# Side-chain variants of an antibody Fv against leucyl/phenylalanyl-tRNA–protein transferase

The target is leucyl/phenylalanyl-tRNA–protein transferase (Aat) from Deinococcus radiodurans. Its site combines short helices, strands and loops, with charged groups lying beside nonpolar surfaces. All structures and outcomes here are predicted, and none rests on measurement.

Target sequence: MLAHMPAARTFLQHPDPLTREIAEGYAGGSFLMDNGDGLRWYGVPGRALVPLTEDAGLHVARRMRRELKHFRPSVDLAFDEVIAGCRGHLPGSPERDGEWISDELVEIYQHLHTTGLAHSFEVWQGDELAGGVLGLALGGAFIAESKFHRLTNGSKAALIHLAEHLDRQGFALLDAQIQNPHLATLGVYEVTDKEYRRLLRRALALDVEL

Starting Fv: VH: QVQLQESGPGLVKPSQTLSLTCSFSGFSLSTEGVGVGWIRQPSGKGLEWLAYIHWEDEKMYNPSLKSRLTISKDTSKNQVSLKITSVTAADTAVYFCARELEVDLRGWPEFDYWGQGTLVTVSS VL: DIQMTQSTSSLSASVGDRVTITCRASQGISNYLSWYQQKPGKAVKLLIYKASTLQSGVPSRFSGSGSGTDYTLTISSLQQEDFATYFCQQYSMMPYTFGQGTKLEIK

Numbering is sequential along each chain. Each candidate is made from, and compared with, the working design, meaning the best so far.

## Heavy-chain Met60Ile

With heavy-chain Met60Ile, in CDR-H2, the candidate ranks better and becomes the working design. Methionine lies against target Pro181 and Ala184, whereas isoleucine meets Ala184 and Thr185, further along the same helix. A compact, branched side chain may fit this surface better than a flexible one. The gain comes although heavy-chain Asp104 loses its hydrogen bond to target Trp100.

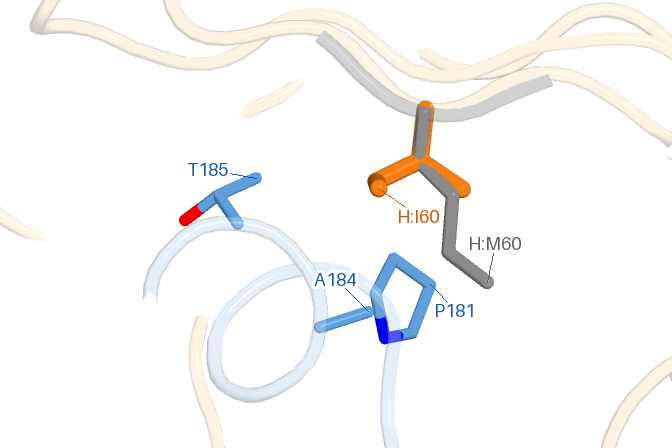
Heavy-chain Met60Ile, with the old side chain gray, the new one orange, and target Pro181, Ala184 and Thr185 blue. Here and below, any dashes link polar atoms that lie close in one sampled model; the text goes by what most predictions agree on, which may be fewer bonds.

## Light-chain Met94Trp

Light-chain Met94Trp, in CDR-L3, leaves the ranking about the same and is not kept. Methionine touches target Gln179, Asn180 and Pro181; of these, tryptophan retains only Gln179. The backbone hydrogen bond to target Glu190 survives, and new heavy-chain hydrogen bonds to target His182 may offset the lost packing.

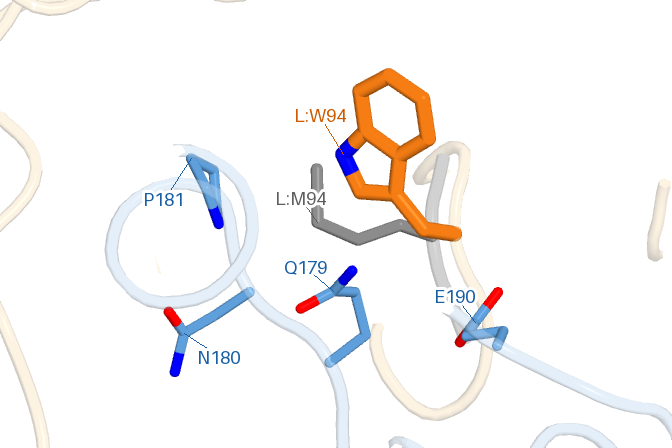
Light-chain Met94Trp beside target Gln179, Asn180, Pro181 and Glu190.

## Light-chain Lys50His

The CDR-L2 change, light-chain Lys50His, ranks about level with the working design, which stays as it is. A salt bridge to target Glu99 gives way to a hydrogen bond and close contact with target Asn35, suggesting an even exchange of polar partners.

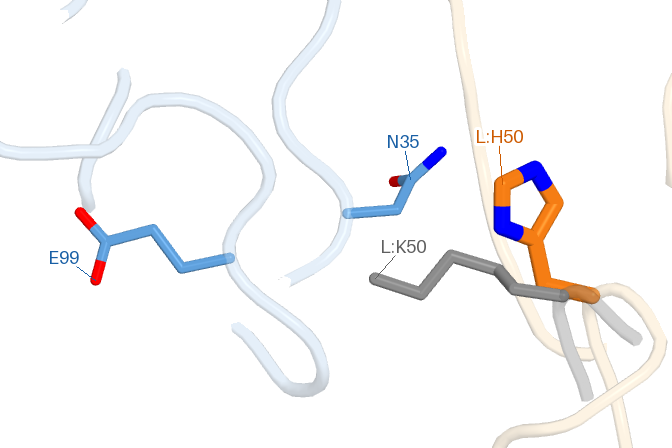
Light-chain Lys50His with target Asn35 and Glu99.

## Heavy-chain Tyr52Ile

Heavy-chain Tyr52Ile, in CDR-H2, gives a far poorer predicted binder and is dropped. Both residues touch target Pro181, so that contact alone does not explain the loss. Aromatic rings often stack well against proline, and isoleucine may be unable to reproduce this fit. Nearby, heavy-chain Glu100 loses contact with the proline, and heavy-chain Glu102 loses its hydrogen bond to target His182.

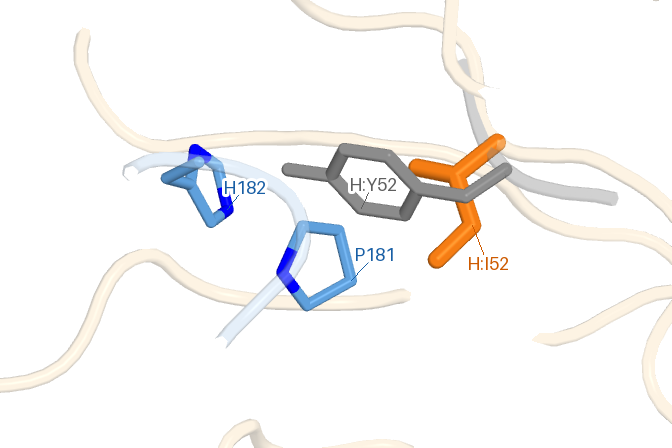
Heavy-chain Tyr52Ile beside target Pro181 and His182.

## Heavy-chain Glu102Leu

The ranking is essentially unchanged by heavy-chain Glu102Leu, in CDR-H3, so glutamate stays. Leucine gives up a salt bridge to target Lys147 and a hydrogen bond to target His182, but rests against Asn180, Pro181 and His182. This broader packing, with new hydrogen bonds from heavy-chain Glu32 to target Gly154 and Ser155, may compensate.

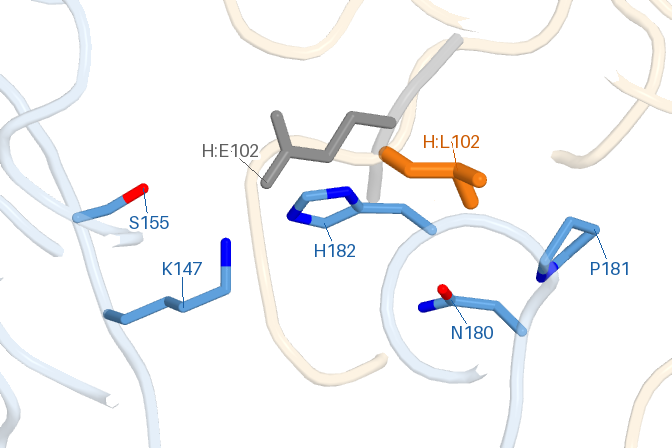
Heavy-chain Glu102Leu with target Lys147, Ser155, Asn180, Pro181 and His182.

## Heavy-chain His54Arg

The candidate carrying heavy-chain His54Arg, in CDR-H2, ranks far lower and is set aside. Arginine keeps histidine's contact with target His182 and adds a hydrogen bond to it. However, heavy-chain Trp55 leaves His182, and heavy-chain Ile60 leaves target Ala184 and Thr185. The long, charged side chain probably disturbs how the loop sits on this helix, outweighing the added bond.

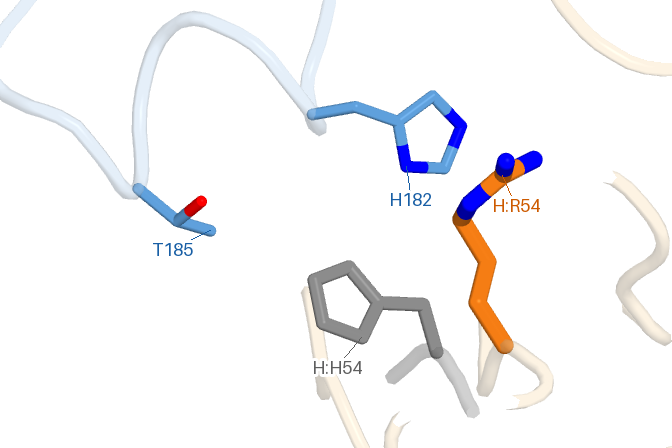
Heavy-chain His54Arg beside target His182 and Thr185.

## Heavy-chain His54Tyr

At the same position, heavy-chain His54Tyr outperforms the working design in silico and is carried forward. Where histidine touches only target His182, tyrosine spans Pro181, His182 and Thr185 and hydrogen-bonds to the His182 backbone. Heavy-chain Trp55 and Glu56 gain hydrogen bonds to target Asn153 and His182, respectively, although heavy-chain Glu102 loses its own to His182. A larger neutral ring appears to cover the helix without the disruption seen with arginine.

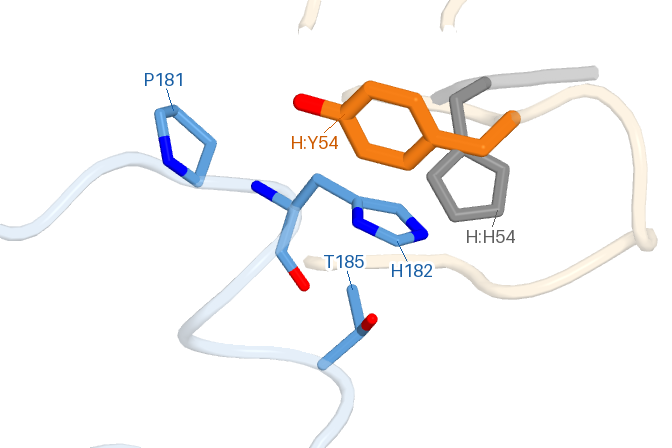
Heavy-chain His54Tyr beside target Pro181, His182 and Thr185.

## Heavy-chain Glu58His and Val103Trp

Together, heavy-chain Glu58His (CDR-H2) and Val103Trp (CDR-H3) rank about the same as the working design, and neither is kept. Histidine gives up glutamate's hydrogen bond to target His59 and salt bridge to target Lys156, but adds a hydrogen bond to target Thr185. Tryptophan preserves valine's contact with target Pro94 and backbone hydrogen bond to target Arg96, while losing the packing against that arginine. The changes could be individually neutral or could cancel.

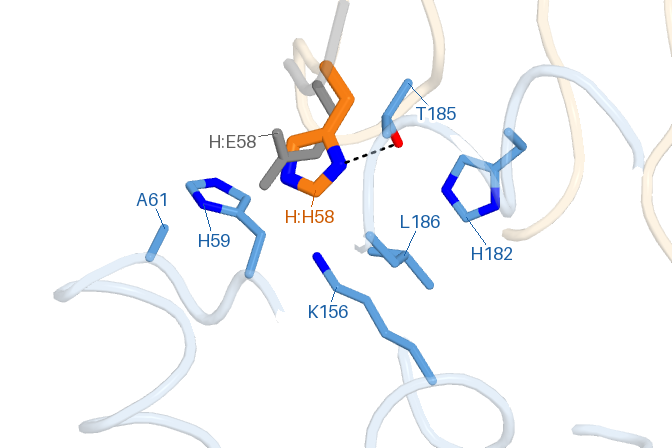
Heavy-chain Glu58His with nearby target residues, including His59, Lys156 and Thr185.

## Heavy-chain Asp104Asn and light-chain Met94Phe

Pairing heavy-chain Asp104Asn (CDR-H3) with light-chain Met94Phe makes no clear difference to the ranking, and the working design stands. Aspartate forms a salt bridge with target Arg96 and hydrogen bonds with target Trp100, Ser146 and the Lys147 backbone; neutral asparagine only grazes this region. Phenylalanine keeps methionine's contacts except that with target Asn180. The contacts do not explain why losing the polar network costs so little.

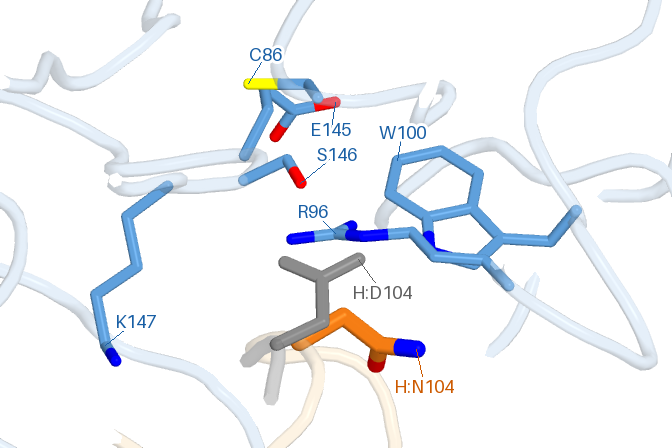
Heavy-chain Asp104Asn with nearby target residues, including Arg96, Trp100, Ser146 and Lys147.

## Heavy-chain Val103Lys and light-chain Met93Gln

Heavy-chain Val103Lys with light-chain Met93Gln (CDR-L3) ranks worse, and both are dropped. Lysine loses valine's contacts with target Pro94 and Arg96, perhaps because a positive charge is unwelcome near arginine. Glutamine exchanges methionine's packing against target Pro45 and Gly46 for a hydrogen bond to target Glu190. Each change removes nonpolar contact, so either could be responsible.

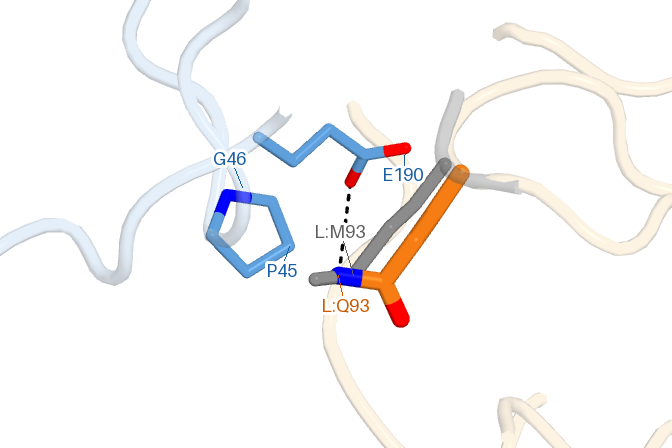
Light-chain Met93Gln with target Pro45, Gly46 and Glu190.

## Heavy-chain Glu56Asn and light-chain Met93Gln

Combining heavy-chain Glu56Asn (CDR-H2) with light-chain Met93Gln yields a far poorer predicted binder, which is not retained. Glutamate's salt bridge to target Lys156 and hydrogen bond to target His182 disappear, leaving asparagine scarcely in reach of the lysine. Heavy-chain Tyr54 also loses its bond to the His182 backbone, and glutamine again leaves target Pro45 and Gly46. A weakened CDR-H2 network plausibly contributes, but neither change is tested alone.

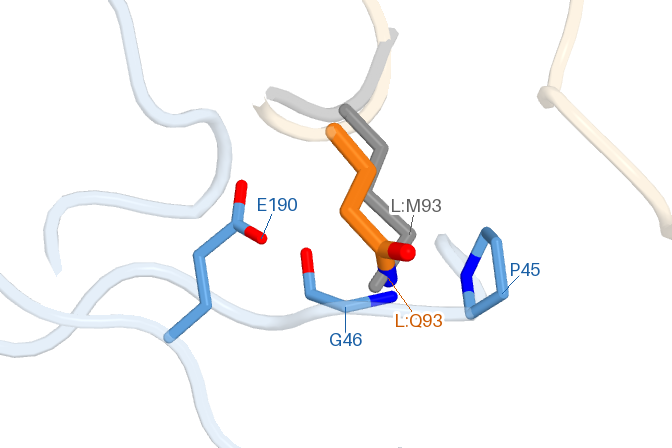
Light-chain Met93Gln in this candidate, beside target Pro45, Gly46 and Glu190.

## Heavy-chain Glu100Asp and Val103Tyr

The CDR-H3 pair, heavy-chain Glu100Asp and Val103Tyr, ranks higher, and both enter the working design. Glutamate has no steady target contact here, and the shorter aspartate only brushes target Pro181. Tyrosine keeps valine's contact with target Pro94 and backbone hydrogen bond to target Arg96. Meanwhile, heavy-chain Glu102 gains contact with target Asn180 and loses its salt bridge to target Lys147. These contacts offer no clear explanation, and neither change can take sole credit.

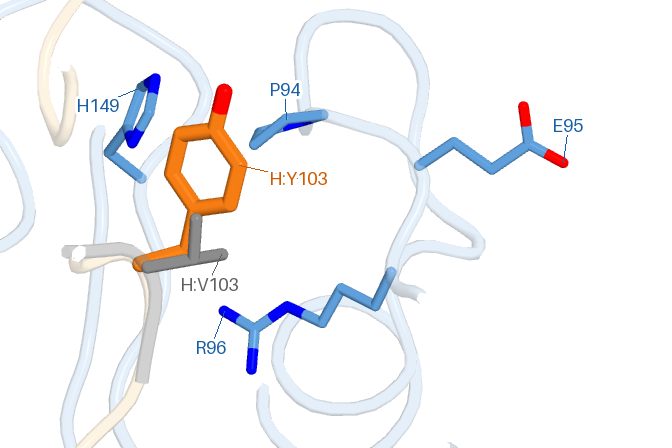
Heavy-chain Val103Tyr with target Pro94, Glu95, Arg96 and His149.

## Heavy-chain Tyr54Trp and Trp55Thr

With heavy-chain Tyr54Trp and Trp55Thr, the candidate ranks about level and is not adopted. The new tryptophan covers target Pro181, His182 and Thr185 as tyrosine does, but lacks its hydrogen bond. Threonine loses the old tryptophan's contacts with target Asn153 and His182. Heavy-chain Glu56 parts from target Lys156 and His182, while heavy-chain Asp57 gains a salt bridge to target Arg63 that may help balance the losses.

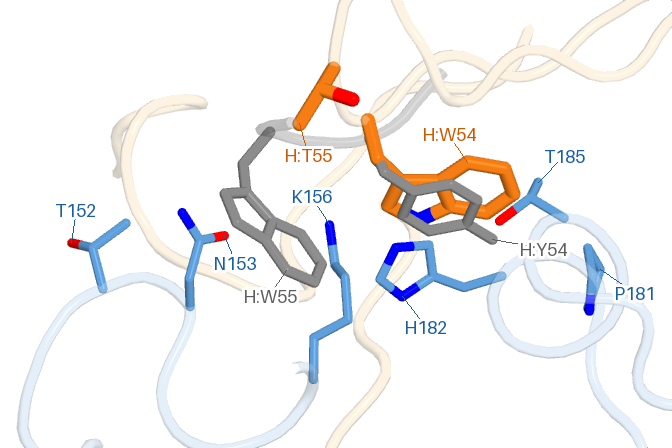
Heavy-chain Tyr54Trp and Trp55Thr with target Thr152, Asn153, Lys156, Pro181, His182 and Thr185.

## Heavy-chain Arg106Trp

Heavy-chain Arg106Trp, in CDR-H3, underperforms by a wide margin in silico and is discarded. Arginine lies against target Phe31, Met33 and Trp100, forms a salt bridge with target Glu145, and hydrogen-bonds to target Gln177 and the Leu32 backbone. The tryptophan variant cannot be placed reliably, so its contacts are uncertain. A bulky neutral ring presumably cannot replace arginine's combination of reach, charge and hydrogen bonding.

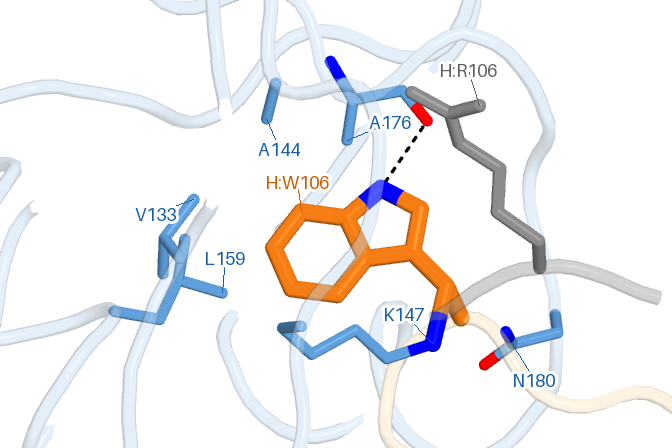
Heavy-chain Arg106Trp, with the old binder laid onto the new pose, near target Val133, Ala144, Lys147, Leu159, Ala176 and Asn180.

## Final design: heavy-chain His54Tyr, Met60Ile, Glu100Asp and Val103Tyr

The best design in the series carries these four changes. It ranks far better than the start, and its interface is predicted with confidence.

Final Fv: VH: QVQLQESGPGLVKPSQTLSLTCSFSGFSLSTEGVGVGWIRQPSGKGLEWLAYIYWEDEKIYNPSLKSRLTISKDTSKNQVSLKITSVTAADTAVYFCARDLEYDLRGWPEFDYWGQGTLVTVSS VL: DIQMTQSTSSLSASVGDRVTITCRASQGISNYLSWYQQKPGKAVKLLIYKASTLQSGVPSRFSGSGSGTDYTLTISSLQQEDFATYFCQQYSMMPYTFGQGTKLEIK

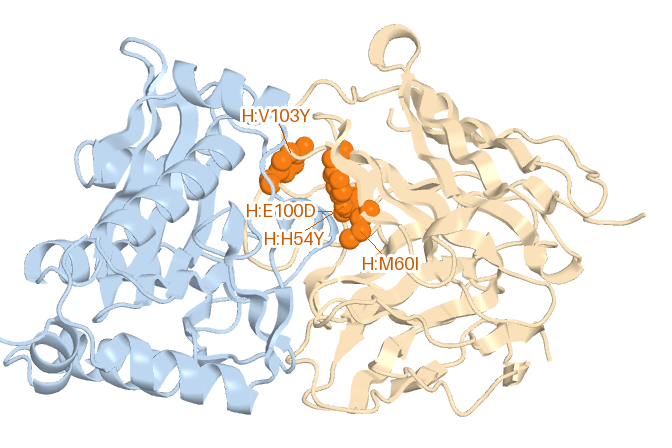
The final complex, with the target pale blue, the binder pale orange, and side chains that differ from the start as orange spheres.

## What the predictions favor

Against the target helix from Pro181 to Thr185, the predictions favor tyrosine at heavy-chain 52, a large neutral ring such as tyrosine at 54, and compact isoleucine at 60. In CDR-H3, they favor heavy-chain Arg106 paired with target Glu145, and heavy-chain Asp100 together with Tyr103. Heavy-chain Glu32 and Leu105 also contribute broad modelled contacts, but are never varied.

Paired changes suggest, less firmly, keeping an acid at heavy-chain 56 near target Lys156 and a nonpolar side chain at light-chain 93 near target Pro45. Light-chain 50 and 94 and heavy-chain 102 tolerate the alternatives tried, so not every salt bridge needs preserving.

The predictions disfavor isoleucine at heavy-chain 52, arginine at 54 and tryptophan at 106, as well as light-chain Gln93 combined with heavy-chain Lys103 or Asn56. They favor preserving the fit of neighboring residues over adding a hydrogen bond at its expense.